# Side-chain preferences at the interface between a minibinder and a Photobacterium orphan protein

A phenylalanine at the end of a helix is the most distinctive residue of this site on the target, an orphan protein from Photobacterium. In the starting design, a 63-residue helical minibinder, side chains from the second and third helices gather around its ring.

Target sequence: MDKQQAIFQILSFGPQRDEAFSVYLNAESQPDDAPFLVTKTLLISVLHQYLAQTIDDDDLEQWANLINFRDDINGEAIEDWLYALANQEMMGNGDKKANIERMLALLSDSE

Starting binder sequence: PEFATVEEAVEGIIRLFKLEGDHRGAFRLEMRIAKRVQGHPELRRRFKKLLEEGIAQARRELQ

Nothing here was measured: structures and binding effects alike are computational predictions.

On the target, that phenylalanine, F69, is followed by the charged loop residues R70 and D71 and preceded by a helical surface carrying E61, Q62, N65 and L66. Another target helix presents F21, L25 and N26. Each trial mutates the best binder so far, called the reference, and is judged against it. Mutations always refer to the binder.

## Helix 2 opposite target D18 and Q62

Trial 1 makes R24L in helix 2, and predicted affinity is about the same. The arginine packs against target F21 and forms a salt bridge with D18, but also lies near the positive charge of target R17. Leucine retains only the F21 contact, so losing an attraction and a repulsion together may roughly balance out. The starting design remains the reference.

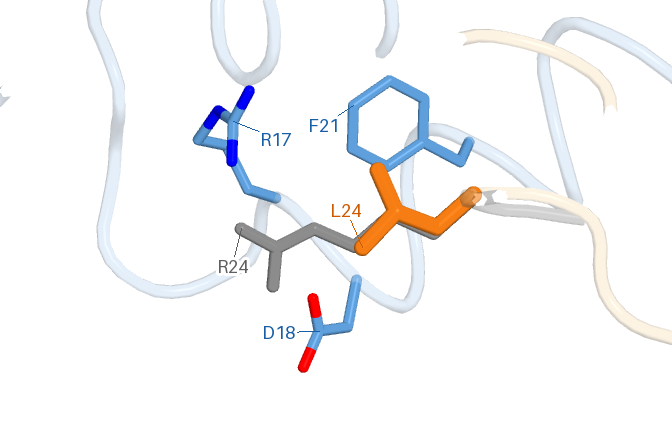
R24L, with the old side chain in gray, the new one in orange, and target R17, D18 and F21 in blue. Dashes in these pictures mark polar contacts in a single prediction; the text counts only contacts that most of the models share.

Trial 2 combines R24G with R28W, a turn further along the helix, and the variant ranks lower. The original arginines pair with target D18 and D58, respectively, but the model cannot place the new binder reliably. Glycine may loosen the helix, or tryptophan may be hard to accommodate; the trial does not separate these possibilities.

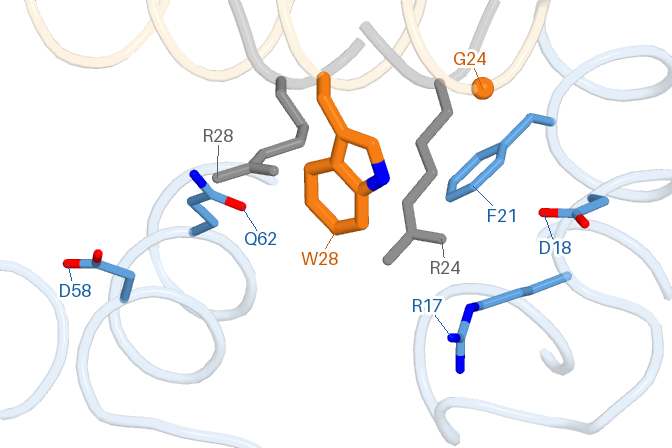
R24G and R28W, with target R17, D18, F21, D58 and Q62.

With R28L alone, in trial 3, the ranking is essentially unchanged. Arginine lies against target Q62 and pairs with D58, whereas leucine only grazes Q62. That salt bridge therefore appears dispensable, although the mutation offers no advantage and is not kept.

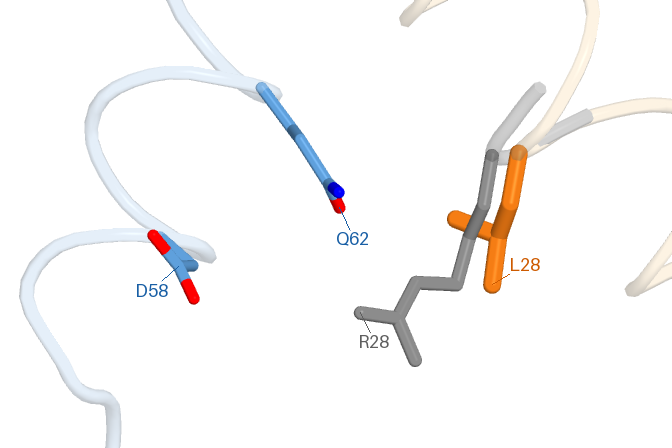
R28L beside target D58 and Q62.

## Helix 3 opposite target F69 and L25

Trial 4 introduces K48M in helix 3, which is computed to be unfavorable. Lysine rests on target F69, donates a hydrogen bond to its backbone and forms a salt bridge with D71. Methionine has a similar reach but cannot make either polar interaction. This may explain why the variant has no well-defined binding position.

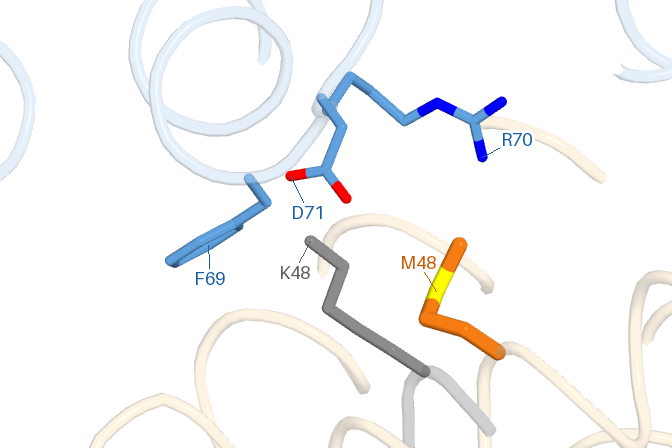
K48M with target F69, R70 and D71.

In trial 5, I55Y, further along helix 3, gives a higher predicted affinity. Isoleucine hardly reaches target L25, while the longer tyrosine settles against it. Covering this hydrophobic side chain plausibly outweighs the loss of a hydrogen bond between binder R59 and the backbone of target N26. The I55Y variant becomes the reference.

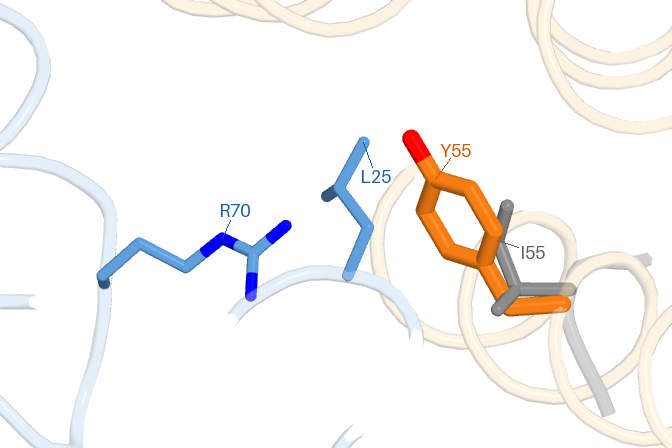
I55Y near target L25 and R70.

## Across the central binding face

Trial 6 pairs R28I with M31Q in helix 2, and the result is expected to be a weaker binder. Position 28 stays at the fringe of target Q62. Methionine at 31 contacts target Q62 and L66, whereas glutamine keeps only L66. A polar amide may suit that leucine poorly, although neither mutation is tested alone.

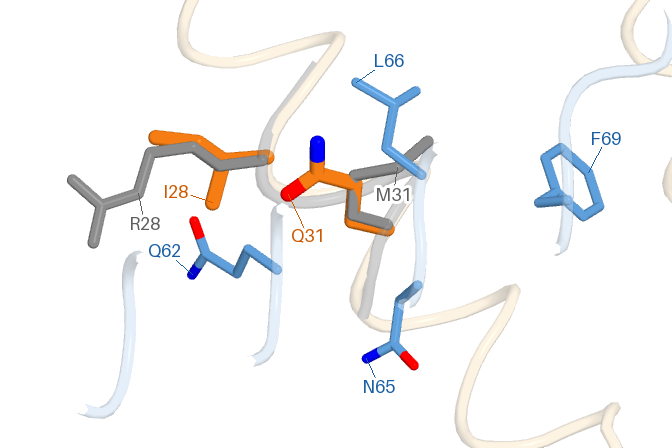
R28I and M31Q facing target Q62, N65, L66 and F69.

Y55E, in trial 7, ranks lower than the reference. Glutamate gains a salt bridge with target R70 but gives up the tyrosine's packing against L25. Together with trial 5, this suggests that covering the target leucine is worth more here than a charge pair, which must compete with water. Tyrosine stays.

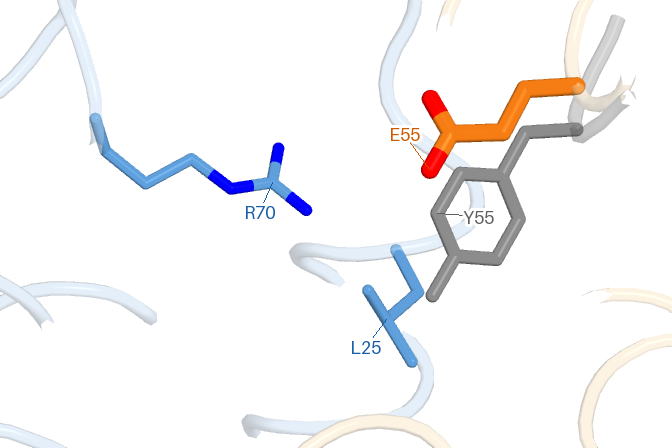
Y55E with target L25 and R70.

Trial 8 places M31Y and A34W in helix 2, and predicted affinity is lower. The tyrosine hydrogen-bonds to target D58 and lies along E61, Q62 and N65, but abandons the methionine's contact with L66. Tryptophan keeps the alanine's contact with target F69 and adds N65. Meanwhile, binder K35 stops packing against target E61, and binder R44 loses its hydrogen bond to the backbone of target N68. The large rings may be making their contacts at their neighbors' expense.

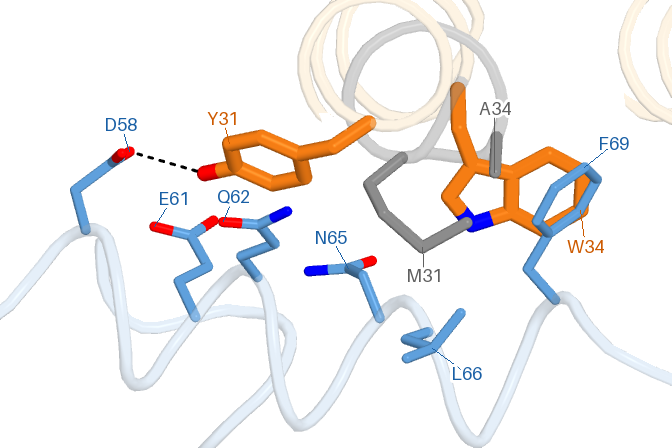
M31Y and A34W among target D58, E61, Q62, N65, L66 and F69.

The variant in trial 9, with K35Y in helix 2 and F47M in helix 3, is less likely to bind, by the model. Tyrosine keeps the lysine's contact with target N65 but loses its salt bridges to E61 and E89 and its hydrogen bond to the A86 backbone. Methionine still meets target F69, though without an aromatic ring. Either change could be responsible.

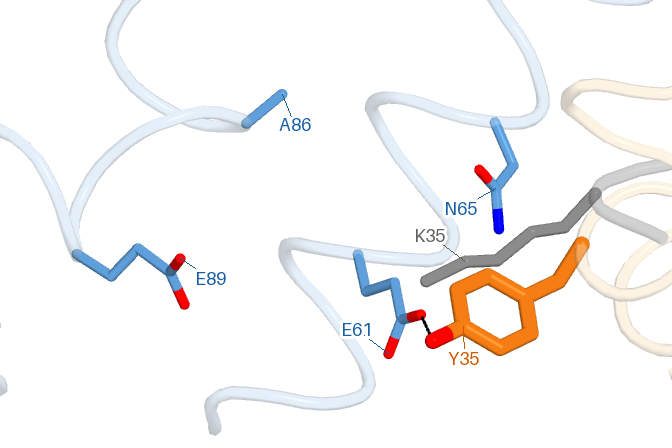
K35Y with target E61, N65, A86 and E89.

Trial 10 combines A26Q in helix 2 with F47H, and it ranks far lower. In the reference, binder A26 just brushes target L25, and binder F47 sits against target F69. No dependable arrangement emerges for the variant. Both mutations bring polar groups toward hydrophobic target residues, and either might also disturb the binder's own packing.

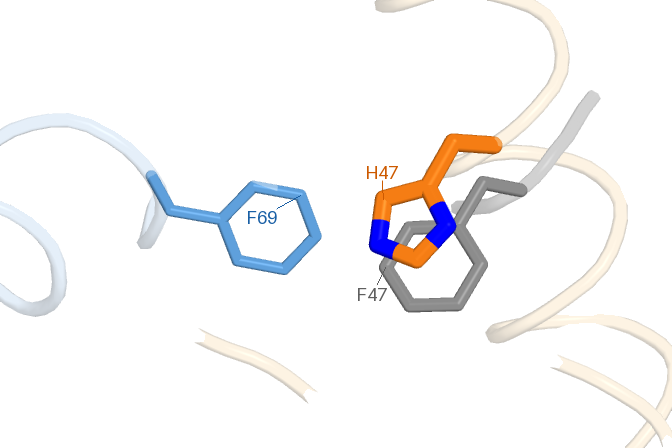
F47H next to target F69.

K35N leaves predicted affinity about level in trial 11 and is not carried forward. Asparagine touches target N65 but lacks the lysine's links to E61, E89 and A86. Those interactions seem to bring little net benefit, so their loss alone is unlikely to explain trial 9. The bulk of tyrosine and the change at binder position 47 both remain candidates.

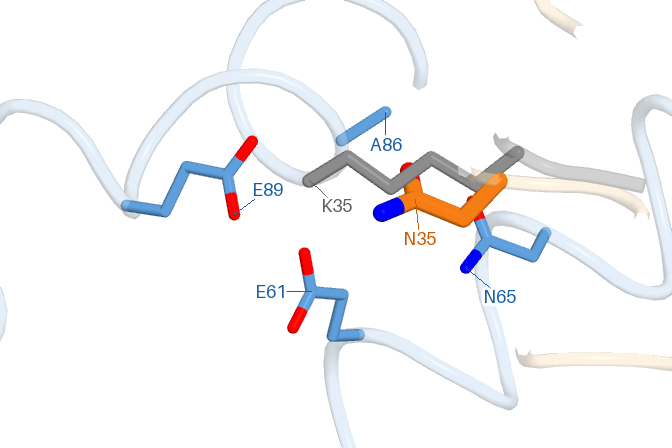
K35N opposite target E61, N65, A86 and E89.

## Helix 2 from target F21 to E89

Trial 12 makes F27V, and the variant is expected to be a stronger binder. Phenylalanine reaches target I10, F21, Y24 and L66, while the smaller valine sits against F21 and L25. In addition, binder H23 now packs against target L25, and binder M31 against target F69. One reading is that removing the ring lets helix 2 seat more comfortably. F27V joins I55Y in the reference.

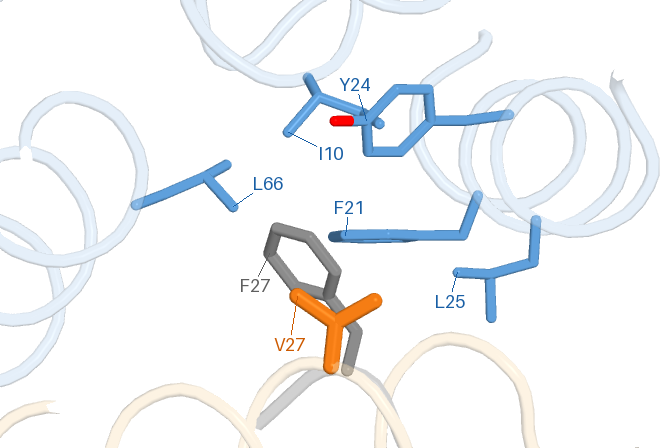
F27V with target I10, F21, Y24, L25 and L66.

In trial 13, E2N and R28E together are computed to be favorable, and both are kept. Position 2, in a loop near the binder's amino terminus, has no lasting target contact with either side chain. Position 28 only skims target Q62 before and after. Binder L51 gains a contact with target F69, but the mutated residues' own contacts do not explain the result, and neither can be given the credit.

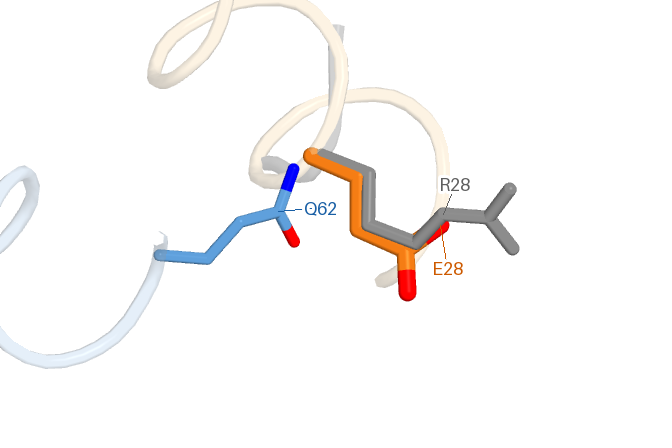
R28E beside target Q62.

Trial 14 tests K35R, which ranks about level with the reference. Arginine preserves the salt bridges to target E61 and E89 but not the hydrogen bond to the A86 backbone. As with asparagine, the position accepts a different polar residue without evident benefit, and lysine is retained.

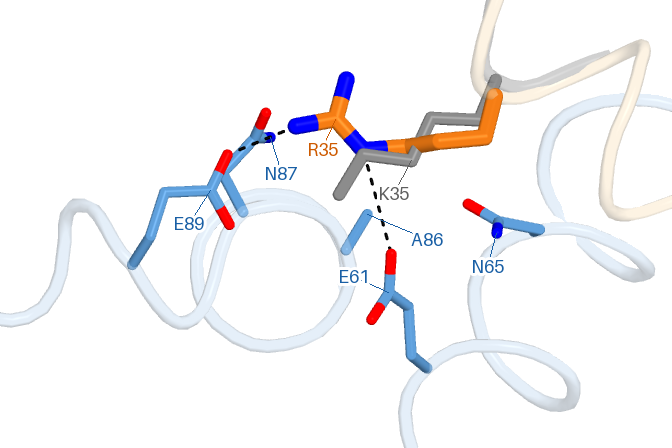
K35R with target E61, N65, A86, N87 and E89.

Trial 15 applies R24L to the current reference, and predicted affinity is lower. As in trial 1, leucine keeps the contact with target F21 while shedding both the D18 salt bridge and the proximity to R17. These contacts do not explain the different outcome. The intervening mutations may have made the arginine more useful, which illustrates how a neutral result can depend on the surrounding sequence.

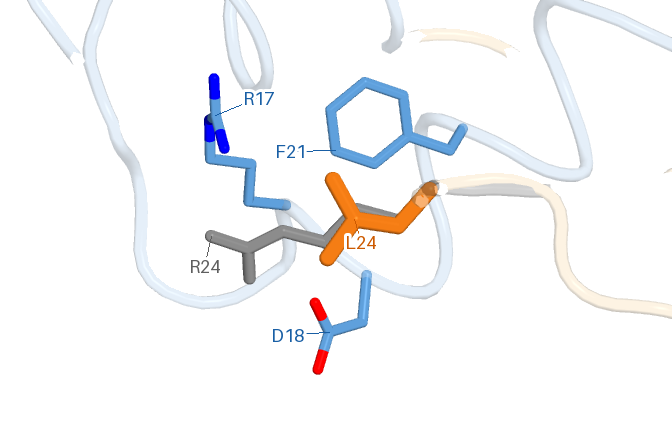
R24L opposite target R17, D18 and F21.

## Around target N26 and F69

With R59S, near the end of helix 3, the variant in trial 16 is far less likely to bind, by the model. Arginine lies against target N26 and hydrogen-bonds to the backbone of L25, whereas serine makes no persistent contact. The position appears to need a hydrogen-bond donor long enough to reach the target's main chain.

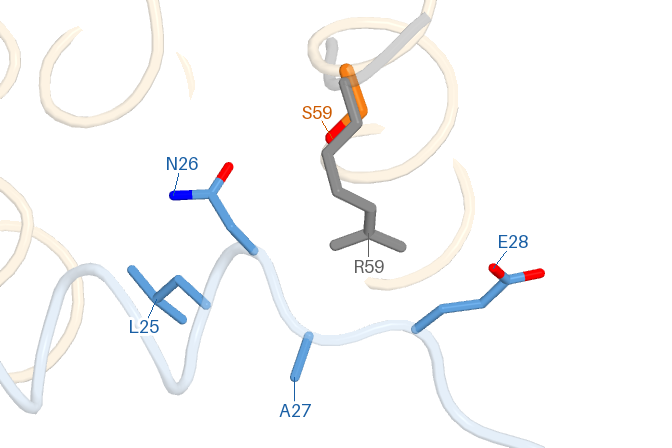
R59S near target L25, N26, A27 and E28.

Trial 17 joins F17Q in helix 1 with R32Y in helix 2, and predicted affinity is much lower. Phenylalanine covers target L25 and N26; glutamine still touches L25 and hydrogen-bonds to N26. Tyrosine at 32 loses the arginine's marginal contact with target Q62. Binder H23 also loses its hydrogen bond to target S22, and binder K35 its salt bridge to target E89. Poorer hydrophobic cover of L25 is a plausible cause, but F17Q is not isolated.

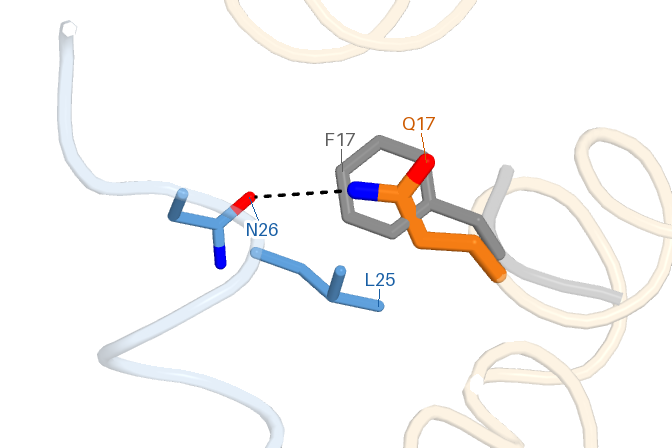
F17Q with target L25 and N26.

A34I, in trial 18, is computed to be unfavorable. Isoleucine adds target N65 to the alanine's contact with F69. However, binder M31 leaves F69, binder K35 loses its links to target A86 and E89, and binder E52 approaches the like charge of target D71. As may also happen in trial 8, a larger residue at 34 seems to displace its neighbors.

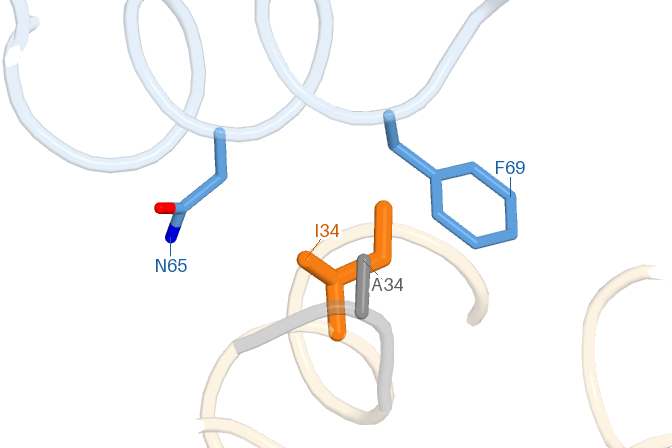
A34I facing target N65 and F69.

Trial 19 combines E30G in helix 2 with R59E, giving what is expected to be a far weaker binder. In the reference, E30 lies against target F69 and pairs with R70, while R59 engages target L25 and N26. The model settles on no reliable complex for the variant. Glycine removes the side chain at 30, and glutamate cannot donate the arginine's hydrogen bond, so both may contribute.

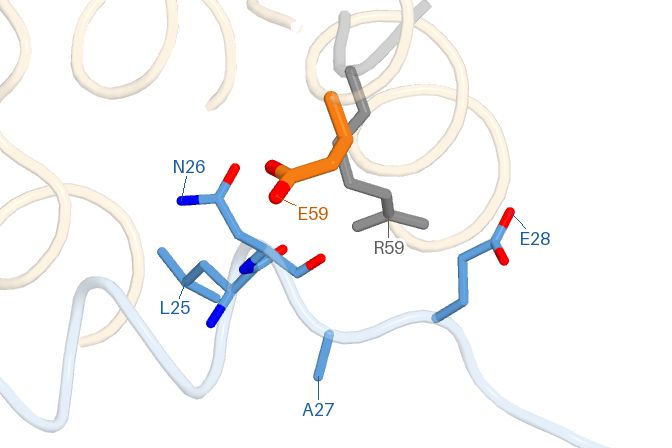
R59E, with the variant laid onto the earlier design's pose, beside target L25, N26, A27 and E28.

## The interface as a whole

The best design is the reference established in trial 13, carrying E2N, F27V, R28E and I55Y. It ranks far higher than the starting design, and its interface is predicted with confidence.

Final binder sequence: PNFATVEEAVEGIIRLFKLEGDHRGAVELEMRIAKRVQGHPELRRRFKKLLEEGYAQARRELQ

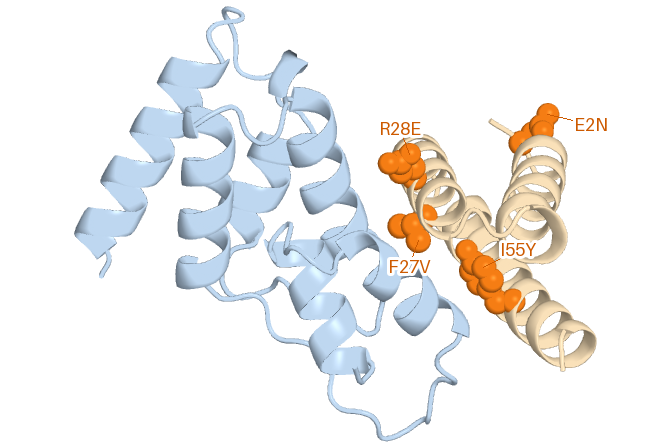
The final complex, with the target in pale blue, the binder in pale orange and side chains that differ from the start as orange spheres.

The predictions favor well-fitted hydrophobic cover of target F21, L25 and F69. Around the first two, this means a compact valine at binder position 27, a tyrosine at 55 that reaches L25, and probably a phenylalanine at 17. Binder H23, which is never varied, adds packing and a hydrogen bond to target S22. Target F69 is enclosed by binder E30, M31, A34, F47, K48 and L51. Here the model prefers a small residue at 34, while the case for glutamate at 30, methionine at 31 and phenylalanine at 47 rests on paired mutations.

At the edges, the predictions favor long, positively charged binder side chains: K48 for the backbone of target F69 and the charge of D71, R59 for the backbone of L25, and, in the final sequence, R24 for D18. Binder position 35 accepts lysine, arginine or asparagine, and position 28 does not need its original salt bridge.

The changes to avoid, by the model, are added bulk at 34, polar replacements for the residues covering target L25, L66 and F69, and removal of the hydrogen-bond donors at 48 and 59. An extra contact or salt bridge does not by itself raise predicted affinity, particularly when it comes at the cost of existing packing.